Scientist: The binder covers a patch of helix, loop and strand where aromatic side chains lie near acidic ones. The target is an OB-fold nucleic acid binding domain-containing protein from Pseudomonadota, possibly just one domain of it.

Target: MVPSLAHHANSAYDREKSISVSGTVTRWQFINPHAGIWLSVTDEAGNTQEWAGEFQSIQDLYRFFQWNKDTFQPGDEVTLIGSPDRRPGHYSLWTSRVVFADGSEVDVRNTPE

Starting nanobody, numbered sequentially along the chain: QVQLQESGGGLVQAGGSLRLSCAKSGRTAGINAMGWFRQAPGKEREFVAAIRLYDGSTNYADSVKGRFTILRDKGMNTAYLQMNSLEPEDTAVYYCAATRSTSPYDENFKFWGQGTQVTVSS

Here is the predicted structure of the unmutated complex.
Amino acid sequence: MVPSLAHHANSAYDREKSISVSGTVTRWQFINPHAGIWLSVTDEAGNTQEWAGEFQSIQDLYRFFQWNKDTFQPGDEVTLIGSPDRRPGHYSLWTSRVVFADGSEVDVRNTPE
Amino acid sequence: QVQLQESGGGLVQAGGSLRLSCAKSGRTAGINAMGWFRQAPGKEREFVAAIRLYDGSTNYADSVKGRFTILRDKGMNTAYLQMNSLEPEDTAVYYCAATRSTSPYDENFKFWGQGTQVTVSS
């Protein structure tokens, strides 16, 4: 089952925790109110779990980070760092940082004023 | 794959000017800063200038401040290095570089061009 980003208020995420999720992009959705990325994550035992990463608005991602609909494509290897969903069985996070396959790290919280 | 292509290098007399260009192509979404480095024979590659694409903020090496200006085009696919008051010591291969970092002061650039020769004769 593909995790859904419910476009819920930030209260769904546990801001006191930070987790790291690495996987292969299956979908990138660059659309308001929040951009979303979906990953296929495989554990050491070979089990897979789809994770969803939520981002801020596409206007901010475009303006401050030069992101657009082509920033990620299915098959890209990425790591997401962020605050996990509080609810058991929900595999999603509010994304604060992305590590690209080339090793670049982008902290999407660092929007200049 | 991000590709960077420099142009505009050449031979110029001391006191002269050159404008270097660097165009990025390929999967360029998420490249947030571009810059220039140079390497003279027998020396280590050194930072010259960088520009943050979203707002145009810049960082310069002390050795070029006041003489060089880094610029971007409106489409943010091209960075330029305007080099004025050139001196023989500016002779080097100039490399375009790019990064996903949002800081023009972050010198950890991941993408590099092939380089263009600038030779300043006296």
């Amino acid at each position: 089952m593909v995790p859904s980003l419910a476009h819920h208020a930030n209260s769904a995420y546990d801001r006191e925790k930070s987790i790291s999720v690495s996987g292969t992009v299956t979908r990138w959705q660059f659309i308001n109110p929040h951009a979303g990325i979906w990953l296929s994550v495989t554990d050491e035992a070979g089990n897979t779990q789809e994770w969803a990463g939520e981002f801020q608005s596409i206007q901010d991602l475009y303006r401050f980070f030069q992101w657009n609909k082509d920033t990620f494509q299915p098959g890209d290897e990425v790591t997401l760092i962020g605050s996990p969903d509080r609810r058991p069985g929900h595999y999603s996070l509010w994304t604060s940082r992305v590590v690209f396959a080339d090793g670049s790290e982008v902290d999407v919280r660092n929007t200049p004023e | 794959q991000v590709q960077l292509q420099e142009s505009g290098g050449g031979l110029v007399q001391a006191g002269g000017s050159l404008r270097l260009s660097c165009a990025k192509s390929g999967r360029t979404a998420g490249i947030n800063a571009m810059g220039w480095f140079r390497q003279a024979p027998g020396k280590e590659r050194e930072f010259v200038a960088a520009i943050r694409l979203y707002d145009g903020s810049t960082n310069y090496a002390d050795s070029v401040k006041g003489r060089f200006t880094i610029l971007r085009d409106k489409g943010m696919n091209t960075a330029y290095l305007q080099m004025n008051s050139l001196e023989p010591e500016d002779t080097a291969v100039y490399y375009c570089a790019a990064t996903r970092s949002t800081s023009p002061y972050d010198e950890n650039f991941k993408f590099w061009g092939q380089g263009t020769q600038v030779t300043v004769s006296s």

What holds them together?

Colleague: Every structure and outcome here is computed, with no binding measured. The binder's CDR1 runs along target residues F64 to D76, its CDR2 rests on R63, F64 and P112, and its CDR3 reaches F65, F100, D102 and S104.

Scientist: True or false: Y54→M + R100→L + T102→K in the binder would boost predicted affinity.

Colleague: False; it falls sharply, and no reliable pose emerges. Binder Y54 loses the ring lying on target F64 and P112, R100 loses the charge pairing with target D102, and T102 becomes long and charged beside target F65. Any of these could be responsible.

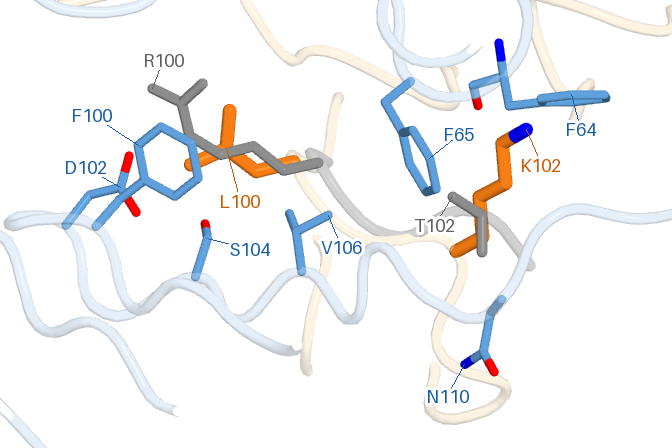
R100→L + T102→K overlaid on the earlier pose near target F65, F100 and D102, with old side chains gray, new ones orange and target residues blue. Dashes in these pictures mark polar contacts in a single prediction; the text counts only contacts that most of the models share.

Scientist: Is Y54→K + R100→W a weaker or stronger partner?

Colleague: Much weaker, the model predicts, with no settled pose. Lysine brings a positive charge toward target R63, while tryptophan cannot form the salt bridge to target D102.

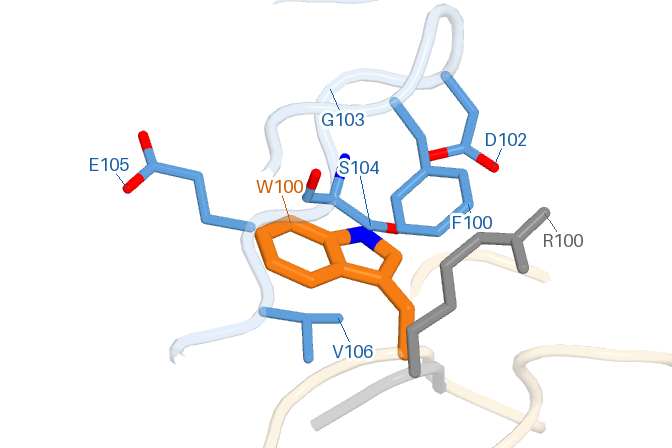
R100→W overlaid on the earlier pose near target F100, D102 and S104.

Scientist: Imagine the current lead with G30→L + I31→N. How would affinity compare?

Colleague: Far lower, by prediction, and the placement is uncertain. In CDR1, G30 makes a backbone-to-backbone hydrogen bond with target Q66, which I31 only grazes. A side chain at position 30 may obstruct that approach, though neither mutation is isolated.

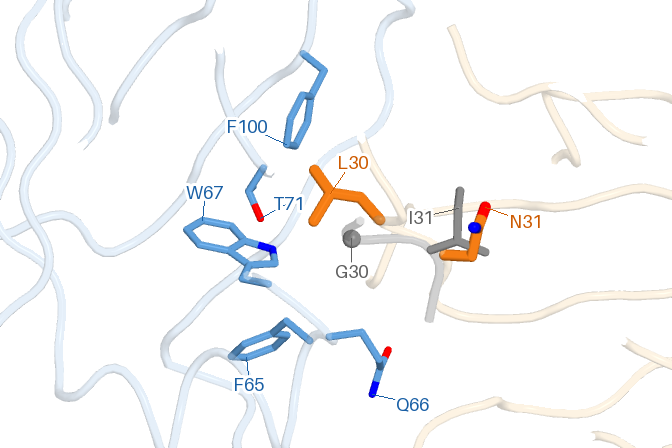
G30→L + I31→N near target F65, Q66 and W67.

Scientist: Does G30→K + N32→D leave binding increased, decreased or unchanged?

Colleague: Greatly decreased in the model, without a dependable pose. The glycine goes again, and binder N32, which hydrogen-bonds to the target's F64 backbone and touches F65, gains a charge that may sit badly among those rings.

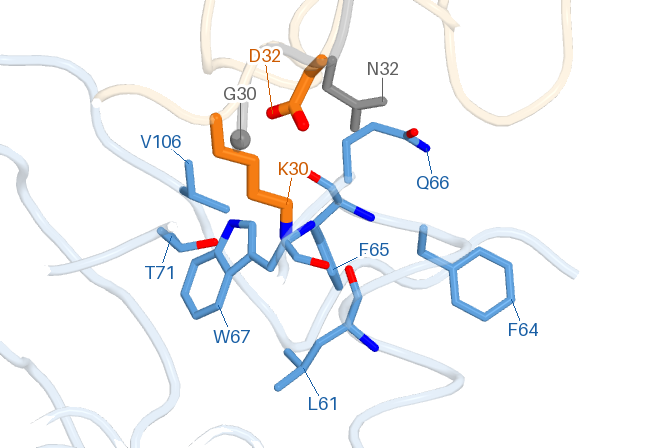
G30→K + N32→D overlaid on the earlier pose near target F64, F65 and Q66.

Scientist: True or false: R100→F + K110→Y + F111→N weakens predicted binding.

Colleague: True, and severely; the model cannot place the binder confidently. All three CDR3 residues sit by target D102, though K110 only brushes it. Removing two positive charges beside an aspartate is a plausible cause, but F111's ring goes too.

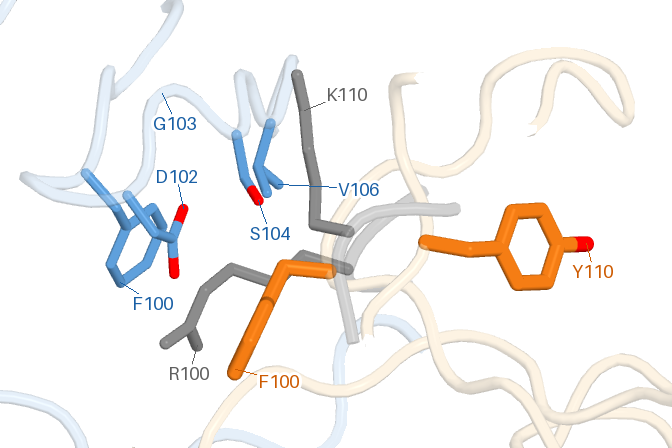
R100→F + K110→Y overlaid on the earlier pose near target F100, D102 and S104.

Scientist: True or false: Y54→F + F111→Q would raise affinity.

Colleague: False; predicted affinity drops, and the pose is unreliable. Binder position 54 loses only a hydroxyl, while 111 trades the ring against target D102 for a flexible amide. This round cannot separate the two.

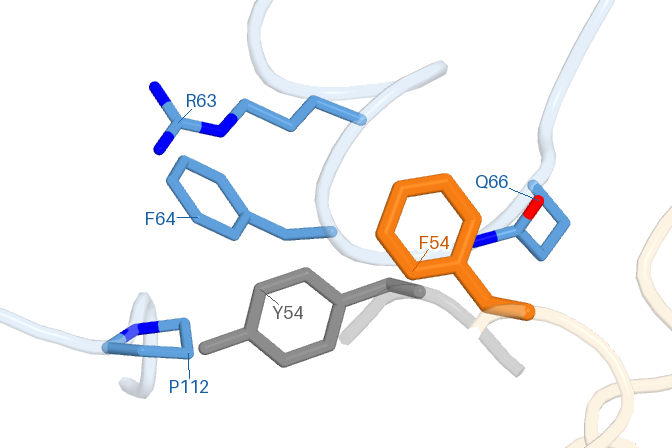
Y54→F near target R63, F64 and P112.

Scientist: Does A29→G make a weaker or stronger partner?

Colleague: Stronger, the prediction says, so it enters the current lead. Alanine rested against target T71, whereas glycine hydrogen-bonds to D70 through its backbone. Binder R27 also picks up the D70 backbone, and N32 that of F65. Losing the methyl may let CDR1 settle more favorably.

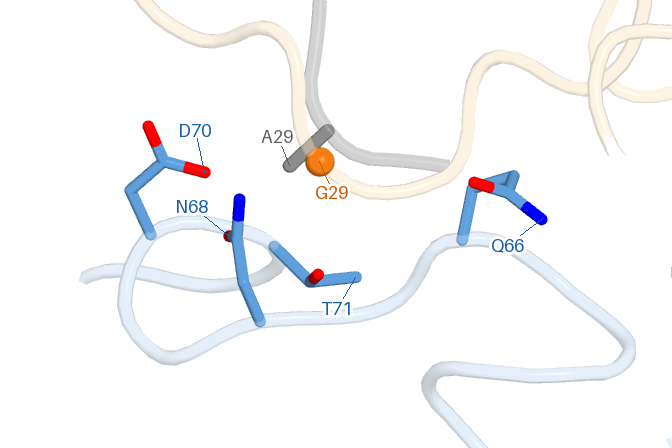
A29→G near target D70 and T71.

Scientist: Suppose only N32→L is added. How does affinity compare?

Colleague: The computed affinity is comparable, so the current lead stays. Leucine still lies against target F65 but cannot hydrogen-bond to its backbone. Binder S101 and T102 gain bonds to target E105, and Y54 to R63, while G29 and F111 lose contacts. The changes seem to cancel.

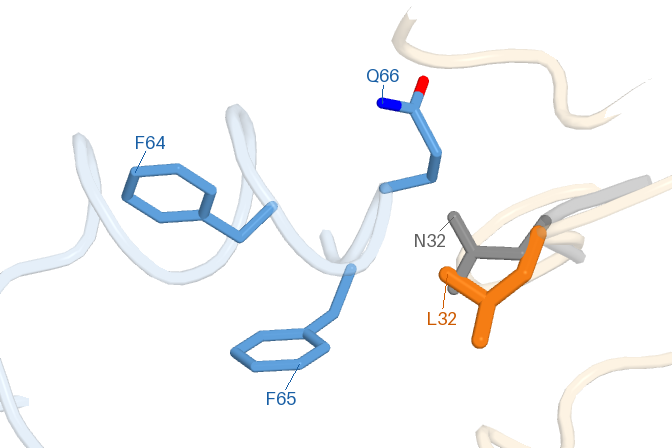
N32→L near target F64, F65 and Q66.

Scientist: Classify the effect of R27→K + N32→Y on binding.

Colleague: Increased, as modelled, and both carry forward. Y32 lies against target F65 and hydrogen-bonds to N110. The pose shifts, with binder S101 and T102 bonding to the target's E105 backbone and T102 touching V106, while G29, Y54 and F111 each shed a contact. K27 keeps none of arginine's contacts with target D70, T71, Q73 and D76, so I suspect the tyrosine drives the gain, though it isn't tested alone.

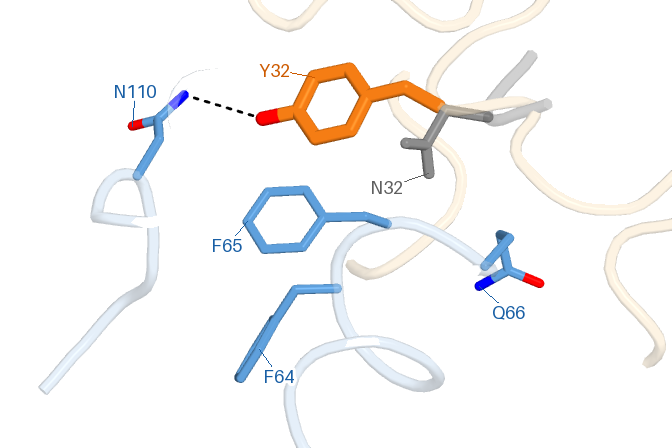
N32→Y near target F64, F65 and N110.

Scientist: True or false: G30→N + A33→I + T102→D makes a weaker binder.

Colleague: True, far weaker by prediction, with no trustworthy pose. Binder T102 fits against target F65 and V106 and bonds to the backbone at E105 and D107, so aspartate would put a negative charge between acidic neighbors. The glycine beside target Q66 also goes, and A33, which has no steady contact, gains bulk.

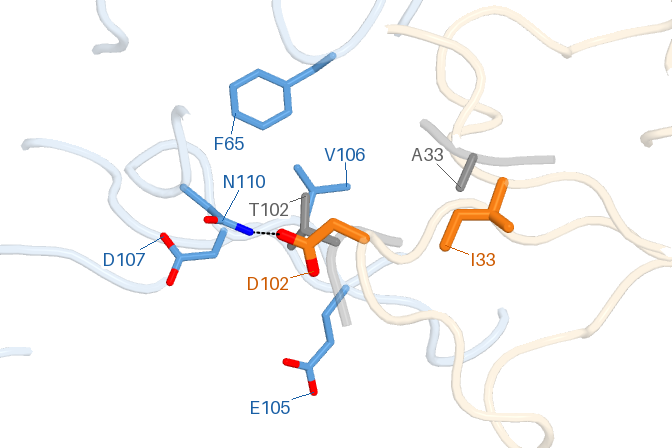
A33→I + T102→D near target F65, E105, V106 and D107.

Scientist: True or false: I31→V + Y54→M + R100→F would improve affinity.

Colleague: False; expected affinity falls steeply, and no convincing pose remains. Binder I31 is peripheral, but Y54's ring and R100's salt bridge both disappear. Every replacement of R100 so far fares badly, though always alongside other mutations.

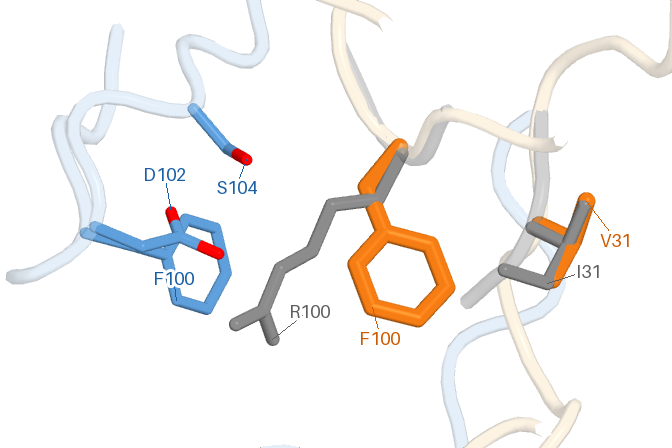
I31→V + R100→F overlaid on the earlier pose, with target F100, D102 and S104.

Scientist: Is K27→R + S103→Y + Y105→G a weaker or stronger partner?

Colleague: Stronger in the model, and all three join the current lead. The restored R27 forms a salt bridge with target D76 and hydrogen-bonds to Q73 and the backbone of D70 and T71; its branched tip offers more donors than lysine's. Y103 lies across target E105 and D107, where serine hardly reached. Binder position 105 makes no steady contact either way. Y32's bond to target N110 and R100's contact with S104 are lost. No single mutation can claim the gain.

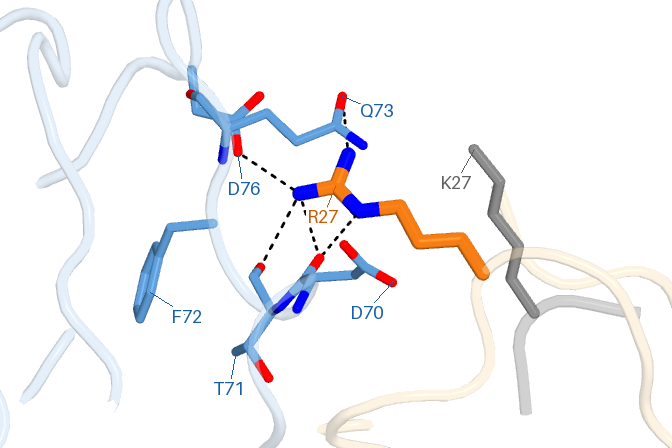
K27→R near target D70, T71, Q73 and D76.

Scientist: Picture the current lead with S101→T + F111→Y. Where does affinity land?

Colleague: Far lower, the model predicts. T101 keeps the bond to the target's E105 backbone and adds packing, and Y111 hydrogen-bonds to target D102. But binder R100 loses its salt bridge to that aspartate, and framework M76 leaves target Q66. The new hydroxyl may compete with the arginine.

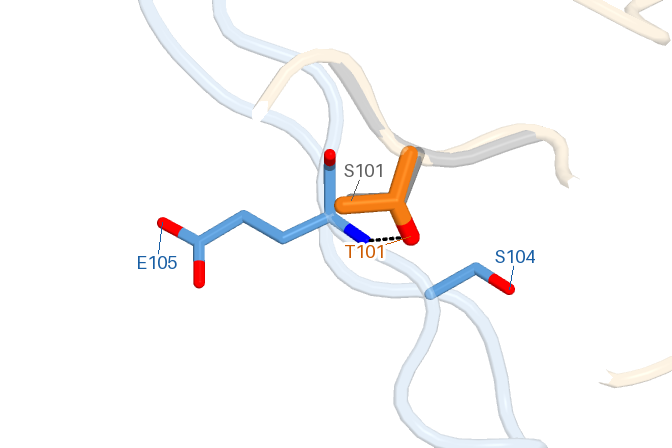
S101→T near target S104 and E105.

Scientist: How would you classify binding after R27→M + T102→V?

Colleague: Heavily decreased, by prediction, with the pose in doubt. Methionine cannot supply R27's salt bridge or hydrogen bonds. Valine matches threonine's shape but lacks the hydroxyl that probably bonds to the target's D107 backbone. Either loss could matter.

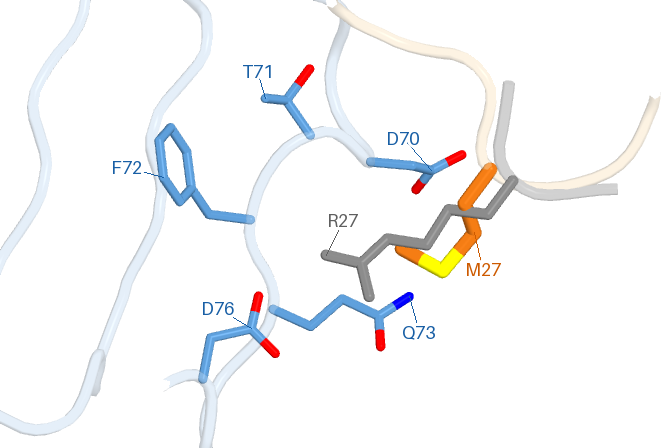
R27→M overlaid on the earlier pose near target D70, T71, Q73 and D76.

Scientist: True or false: Y54→F alone weakens binding.

Colleague: False; predicted binding barely shifts, and the current lead keeps tyrosine. Phenylalanine covers target F64 and P112 just as tyrosine does, so the hydroxyl looks dispensable. That casts suspicion on F111→Q in the earlier pairing, although the surrounding design differs.

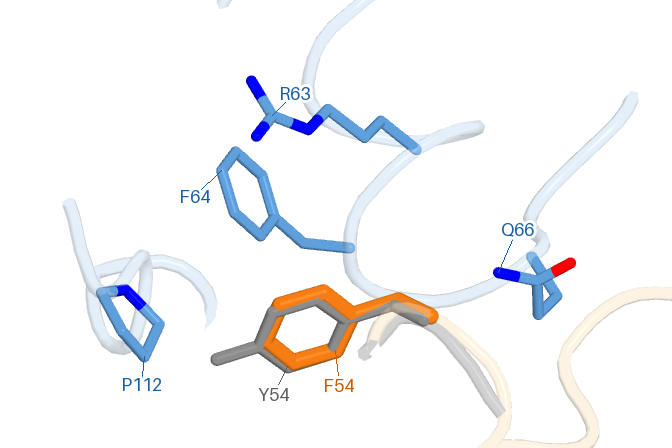
Y54→F near target F64 and P112.

Scientist: True or false: S101→N would boost affinity.

Colleague: False; computed affinity goes down. Asparagine rests against target S104 and E105 but gives up serine's hydrogen bond to the E105 backbone. A new bond from binder Y103 to target D107 apparently doesn't compensate. A small hydroxyl seems to suit this spot better.

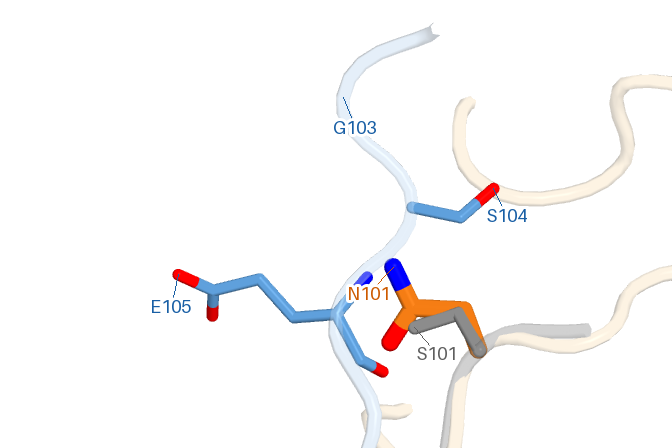
S101→N near target S104 and E105.

Scientist: Which design comes out best overall?

Colleague: The one carrying A29→G + N32→Y + S103→Y + Y105→G, with R27 restored. It has a confident modelled interface and is predicted to bind far better than the start.

Final sequence: QVQLQESGGGLVQAGGSLRLSCAKSGRTGGIYAMGWFRQAPGKEREFVAAIRLYDGSTNYADSVKGRFTILRDKGMNTAYLQMNSLEPEDTAVYYCAATRSTYPGDENFKFWGQGTQVTVSS

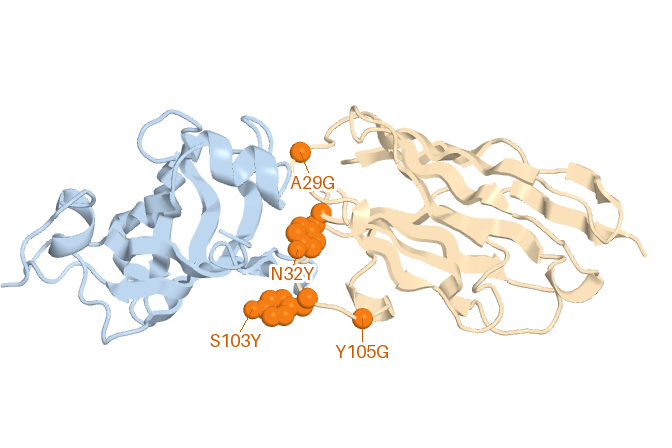
The whole final complex, with the target pale blue, the binder pale orange and side chains that differ from the start as orange spheres.

Scientist: So what does this target want from a binder?

Colleague: The predictions favor aromatic rings at binder positions 32 and 54, covering the target's F64, F65 and P112. They favor arginine at 27 and 100, pairing with target D76 and D102, although a design without the first can still improve. Glycines at 29 and 30 suit the loop running past target Q66 and D70. In CDR3, small hydroxyl residues at 101 and 102 fit the target's E105 to D107 strand, with tyrosine at 103 lying across it.

The predictions argue against enlarging binder G30 or S101, charging position 102, dropping the ring at 54, or replacing R100 or F111, though most of those warnings come from combined mutations. Extra contacts seem a poor trade when they cost a salt bridge or a bond to that strand's backbone.